Designing a nanobody against CbiX

A methionine sits near the end of a helix in CbiX, a cobalamin biosynthesis protein from Pseudomonadota, just before the chain turns through a short loop into a strand. That helix, loop and strand formed the modelled site for the nanobody described here. Every structure and binding effect below was predicted by computation, and none was measured.

Target sequence: MKGILLFGHGARNPAWALPFERIRQAILATDAAALVEPGFLELMRPTFAEGIDTLVGQGATEIVVVPIFVAGGGHVNKDLPPLADQAMTRHAGLIIRLAPPVGEAAPVLAAMADYALNVVPFE

Starting nanobody: QLQLVESGGGLVQAGGSLRLSCTASGSTSGMGWFRQGPGKEREFVASISEDGSSTYYADSVKGRFTISRDNAKNTLYLQMNSLKSEDTAVYYCAAPKWDPDKTLRQHWGKGTRVTVSS

Co-folded model of the target and the binder:
Amino acid sequence: MKGILLFGHGARNPAWALPFERIRQAILATDAAALVEPGFLELMRPTFAEGIDTLVGQGATEIVVVPIFVAGGGHVNKDLPPLADQAMTRHAGLIIRLAPPVGEAAPVLAAMADYALNVVPFE
Amino acid sequence: QLQLVESGGGLVQAGGSLRLSCTASGSTSGMGWFRQGPGKEREFVASISEDGSSTYYADSVKGRFTISRDNAKNTLYLQMNSLKSEDTAVYYCAAPKWDPDKTLRQHWGKGTRVTVSS
Repeated sequence: MKGILLFGHGARNPAWALPFERIRQAILATDAAALVEPGFLELMRPTFAEGIDTLVGQGATEIVVVPIFVAGGGHVNKDLPPLADQAMTRHAGLIIRLAPPVGEAAPVLAAMADYALNVVPFE
Repeated sequence: QLQLVESGGGLVQAGGSLRLSCTASGSTSGMGWFRQGPGKEREFVASISEDGSSTYYADSVKGRFTISRDNAKNTLYLQMNSLKSEDTAVYYCAAPKWDPDKTLRQHWGKGTRVTVSS
């Protein structure tokens, strides 16, 4: 069964988690049986490891990690692979796939452009 | 390709000790031990991070088993103390490795048999 882990950096301000919950709810509105959890690098729960463990406990055998980042680099390239490695060592039948950061997806870029053009309507 | 070779299994009396080793053919990231008892599914035993700074244990082995690694020798260890008949299993070394398509998969050794007699 497939799971989705929404990966984010985390922040001290708890409001940082709100967009992740909104994305999670949007996925569930499309597929109520979807297995979806957030996972944060630091400063917030659930951590990446906790998010993985939760999805496996729900029956996931393959997890796609979706980095909620505008661009690759730093945390995505350096910090995420070791987190996935460590989480993997606790789960025998698990496969983990890394998706590109959402900011590299053409539909996401198109939506950002539309937003930028239309955020304040002009006559 | 990554190869993992376990050793150190054998027959031991309950209450006794064994030390398992797993030698990797190259450098690895995190590593772990799993076991499969008679008629049971393979289960997690212990894992350790690449630099050894983080360890995790199944509840059934906490306080009795110690995982460690020597990266200079590409070797993973499991010290098993206070062995119980329930610890009888084939013990497998595991290490995740990334495929070129950004998929992370477990690589497994062939296993080493541990039998704990009462």

Numbering runs sequentially along each chain and follows no antibody scheme. The methionine, target Met88, initially touched binder Pro96, Leu104 and Gln106. Each candidate made one or two substitutions in the running best, which at first was the starting nanobody.

The first candidate carried p.Trp98Lys. The binder's tryptophan had rested against target Pro81, Ala84 and Leu98 and hydrogen-bonded to Asp85. Predicted affinity fell sharply, and no reliable binding pose emerged. A flexible, charged lysine probably could not replace a broad ring on this mostly nonpolar patch.

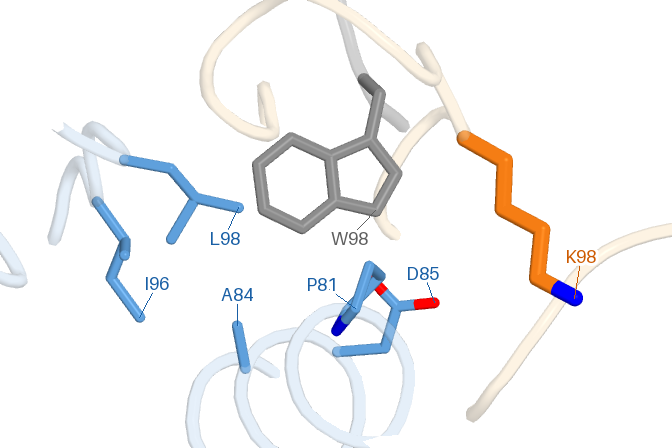
The p.Trp98Lys substitution overlaid on the earlier pose, with the old side chain gray, the new one orange and target residues, including Pro81, Ala84 and Leu98, blue. These views use one predicted model apiece and draw its polar contacts as dashes; the text counts only contacts that most of the models share.

Next came p.Tyr56Leu with p.Leu104Ala. Binder Tyr56 had touched target Gln86 and Arg90, while binder Leu104 lay against target Ala84, Met88 and Ile96, sharing a backbone hydrogen bond with the last. Predicted binding was weaker, and the pose became uncertain. Both side chains shrank, so lost packing at either position could have been responsible.

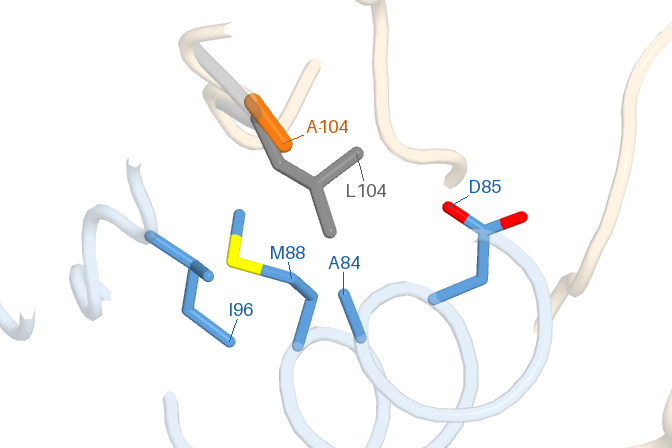
The p.Leu104Ala substitution beside target Ala84, Asp85, Met88 and Ile96.

Another pair joined p.Ser49Asn to p.Gln106Tyr. The serine had only grazed target Gln86, whereas the glutamine leaned on target Met88 and hydrogen-bonded to its backbone. The pair was predicted to weaken binding greatly. The nanobody could not be placed reliably, and this candidate alone could not separate the two effects.

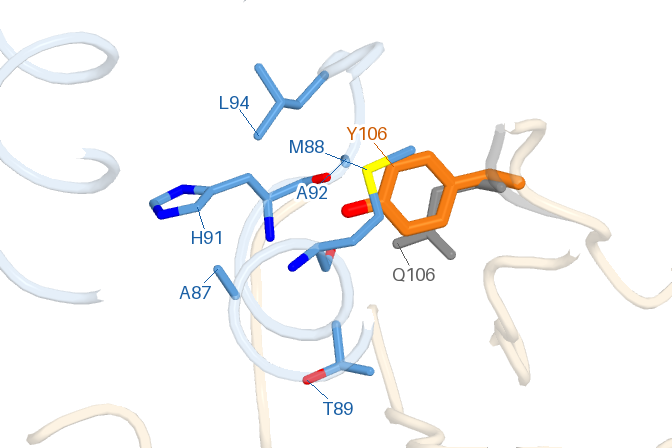
The p.Gln106Tyr substitution overlaid on the earlier pose, near target Met88, His91 and Ala92.

The fourth candidate combined p.Gly32Asn and p.Tyr56Ser. The glycine had made no consistent target contact, and the tyrosine had met target Gln86 and Arg90. Predicted affinity dropped steeply, leaving no dependable pose. Losing the ring may have cost packing, or adding a side chain at the glycine may have strained the nanobody.

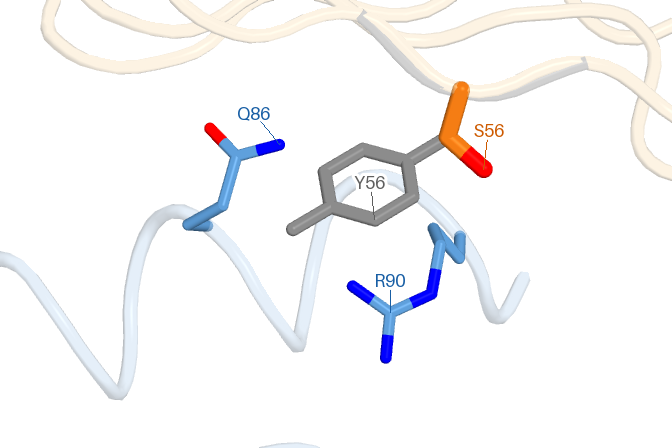
The p.Tyr56Ser substitution overlaid on the earlier pose, with target Gln86 and Arg90.

Then p.Gln106Tyr appeared alone, replacing the glutamine bonded to the backbone of target Met88. Predicted binding was much weaker, again without a settled pose, so this substitution was damaging even without its earlier partner. A bulky, rigid ring probably could not approach the end of the helix as the slender amide had.

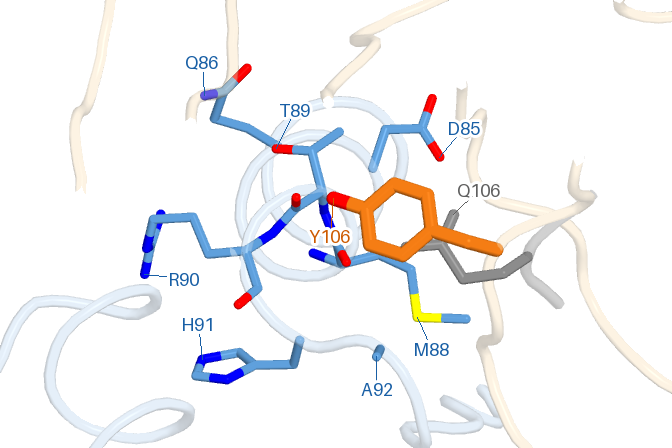
The p.Gln106Tyr substitution overlaid on the earlier pose, by target Met88, Thr89 and Ala92.

The next candidate paired p.Leu104Tyr with p.Gln106Ser, changing two binder residues that both touched target Met88. Predicted affinity fell a long way, and the complex had no trustworthy arrangement. Tyrosine may have crowded the leucine's space, and serine may have been too short to reach the target backbone, but neither was tested alone.

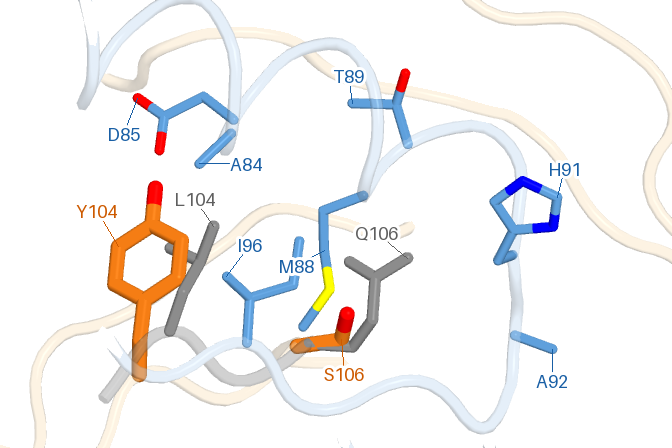
The p.Leu104Tyr and p.Gln106Ser substitutions overlaid on the earlier pose, around target Ala84, Met88 and Ile96.

With p.Lys102Leu, the change fell on a binder residue whose backbone hydrogen-bonded to that of target Leu98. It was predicted to weaken binding. The bond survived, so the contacts did not explain the loss.

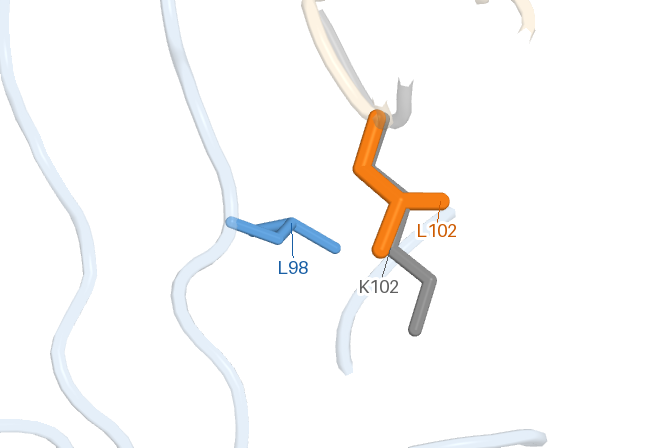
The p.Lys102Leu substitution next to target Leu98.

The eighth candidate, p.Leu104Arg, replaced the leucine nestled among target Ala84, Met88 and Ile96. Predicted binding was far weaker, with no convincing pose. Burying a charge among these nonpolar groups was probably costly, even with target Asp85 nearby. Together with the alanine and tyrosine candidates, this suggested a preference for a medium-sized hydrophobic side chain.

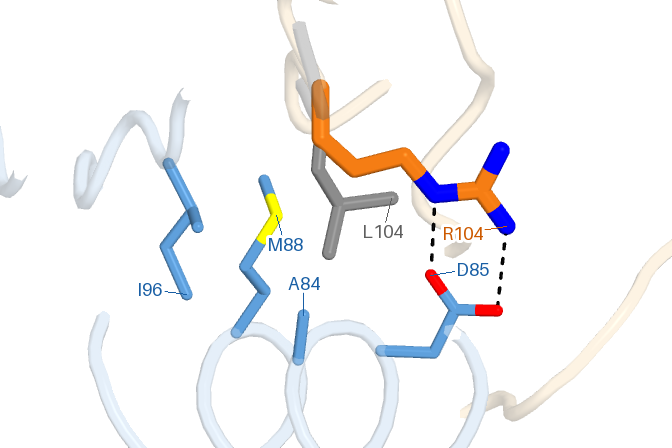
The p.Leu104Arg substitution among target Ala84, Asp85, Met88 and Ile96.

Next, p.Ser49Tyr arrived with p.Asp101Asn. The serine had been in marginal contact with target Gln86, as had the aspartate with target Arg97. Predicted affinity rose, and this candidate replaced the starting nanobody as the running best. Binder Tyr49 now lay against target Gln86, while binder Asn101 had no lasting contact. The ring's longer reach was a plausible cause, though removing the aspartate's charge could also have mattered.

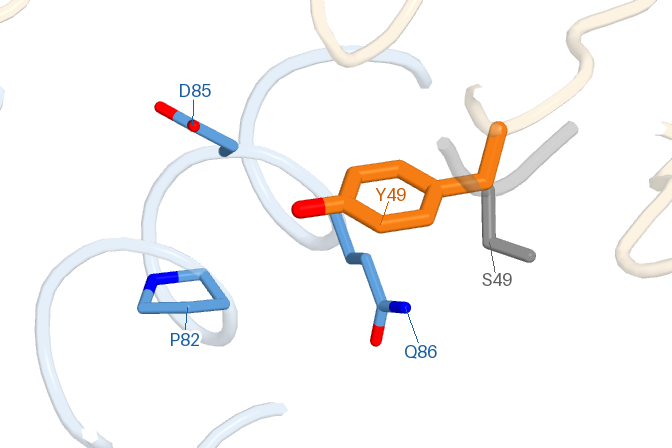
The p.Ser49Tyr substitution with target Pro82, Asp85 and Gln86.

On that new background came p.Tyr56Arg and p.Thr103Val. The tyrosine had been resting on target Arg90, and the threonine on target Arg97. Predicted binding weakened. Both replacements kept those contacts, but binder Arg56 put a positive charge beside target Arg90. Repulsion was a likely contributor, although the valine's share remained unknown.

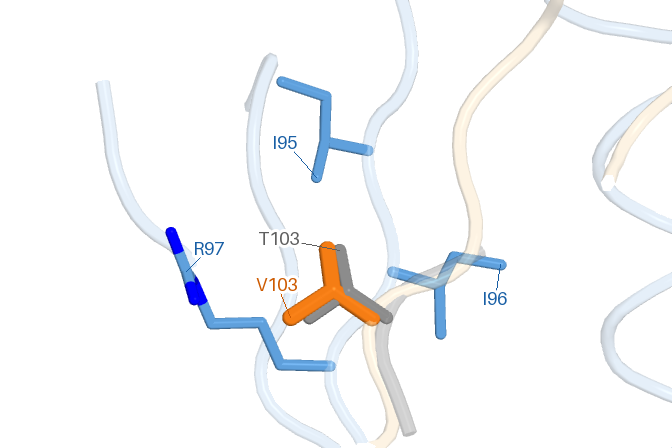
The p.Thr103Val substitution alongside target Ile95, Ile96 and Arg97.

The following candidate, p.Lys102Val, returned to the backbone partner of target Leu98. Predicted affinity fell heavily, and no pose could be trusted. Since leucine had also lost ground here, the binder loop may have preferred a flexible, polar residue, with valine's branching near the backbone adding strain.

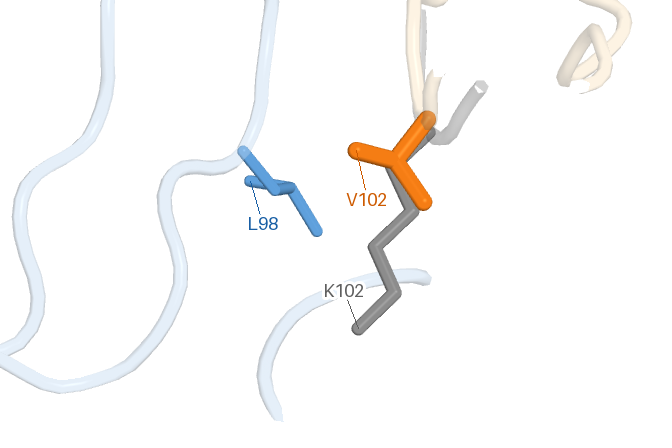
The p.Lys102Val substitution beside target Leu98.

Then p.Arg105Phe replaced a binder arginine that sat near another positive charge, target Arg97. It was predicted to weaken binding severely, and the nanobody's placement became unclear. Removing a repulsion might have been expected to help, so the contacts offered no explanation.

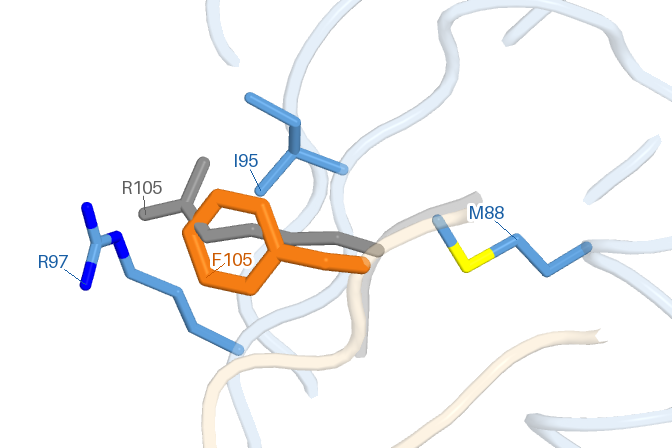
The p.Arg105Phe substitution near target Met88, Ile95 and Arg97.

Another candidate combined p.Trp98Lys with p.Lys102Ile. The tryptophan had covered target Pro81, Ala84, Asp85 and Leu98, hydrogen-bonding to the aspartate, and the original lysine had paired backbones with target Leu98. Predicted binding was much weaker, with no credible pose. That agreed with earlier losses at both positions, though the isoleucine's own effect could not be separated.

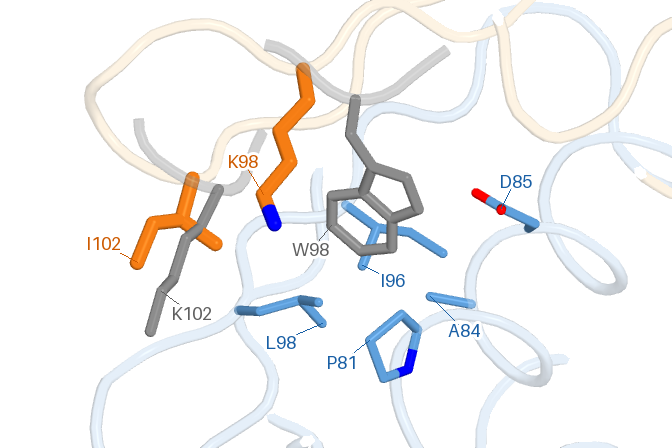
The p.Trp98Lys and p.Lys102Ile substitutions with target Pro81, Ala84, Asp85 and Leu98.

The next substitution, p.Pro96Asn, changed a binder proline lying against target Met88 and Thr89. It was predicted to strengthen binding and joined the running best. The asparagine still touched Met88 and hydrogen-bonded to both the side chain and backbone of target Asp85. Proline cannot donate hydrogen bonds, so the new amide plausibly explained the gain.

Other contacts shifted too. Binder Gly30 gained a backbone hydrogen bond to target Asp85, while binder Ser29 and Trp98 lost their bonds to it. Binder Leu104 traded packing against target Ile96 for Asp85, and binder Gln106 bonded to the backbone of target Gly93.

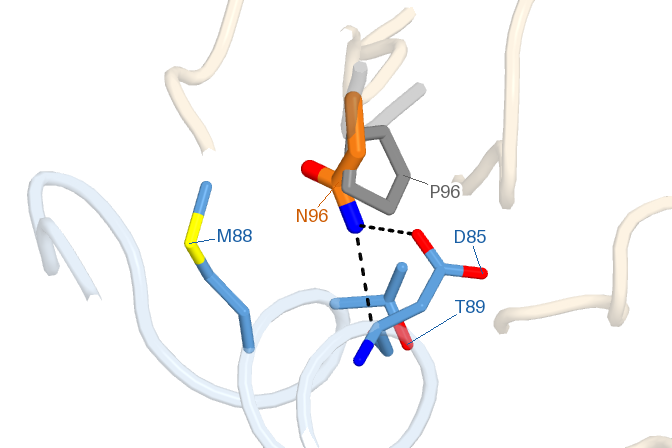
The p.Pro96Asn substitution facing target Asp85, Met88 and Thr89.

Then came p.Ser29Gly, at a binder serine that by now only brushed target Asp85. Predicted affinity rose, and the substitution was carried forward. Glycine made equally little contact, and binder Glu50 now sat near target Asp85, an unfavorable pairing of negative charges. Neither observation explained the gain, although extra backbone freedom may have helped.

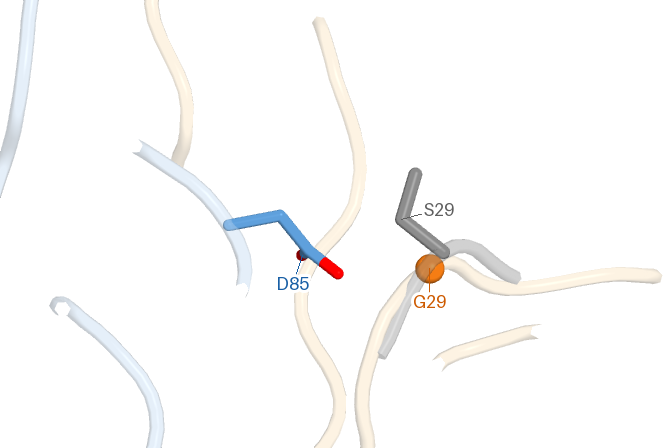
The p.Ser29Gly substitution near target Asp85.

The substitution p.Arg105Leu replaced an arginine that now lightly touched target Met88 and Ile95. Predicted binding was weaker. The leucine settled against Ile95, but binder Gln106 lost its packing against target Ala92. With both hydrophobic replacements faring worse, arginine may have been supporting the binder loop's shape or its exposure to water.

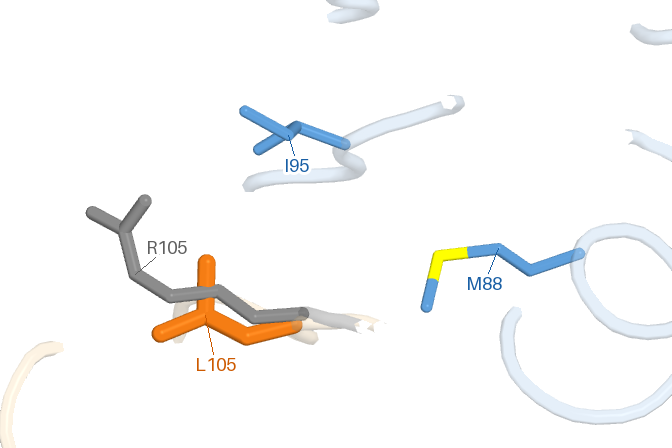
The p.Arg105Leu substitution beside target Met88 and Ile95.

The best design overall carried p.Ser29Gly, p.Ser49Tyr, p.Pro96Asn and p.Asp101Asn. Its predicted binding was much stronger than the starting nanobody's, although confidence in the modelled interface was only moderate.

Final nanobody: QLQLVESGGGLVQAGGSLRLSCTASGSTGGMGWFRQGPGKEREFVASIYEDGSSTYYADSVKGRFTISRDNAKNTLYLQMNSLKSEDTAVYYCAANKWDPNKTLRQHWGKGTRVTVSS

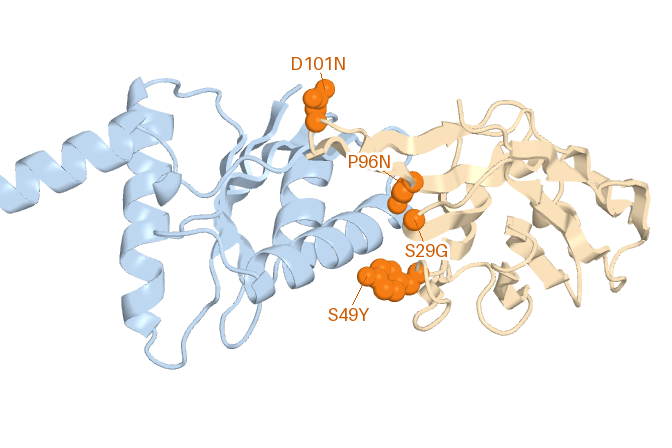
The whole final complex, with the target pale blue, the binder pale orange and side chains that differ from the start as orange spheres.

For this face of CbiX, the predictions favored nonpolar packing surrounded by hydrogen bonds. The binder did best with a large aromatic, Trp98, over target Pro81, Ala84 and Leu98, and a medium aliphatic, Leu104, against target Ala84 and Met88. Amides suited binder positions 96 and 106, with asparagine engaging target Asp85 and glutamine reaching the target backbone at Met88, His91 and Gly93. The backbones of binder Lys102 and Leu104 paired with the target strand.

Along the helix and loop, the favored design placed binder aromatics Tyr49 and Tyr56 against target Gln86, and binder Phe34, Phe44 and Trp108 against the target stretch from Arg90 to Ala92. Those last three went untested, as did binder Ser47, which hydrogen-bonded to target Thr89. The predictions also preferred glycine at binder position 29 and the original long, charged residues at 102 and 105. They argued against hydrophobic replacements at those two positions, positive charge at 98 or 104 and possibly 56, and a bulky ring at 106.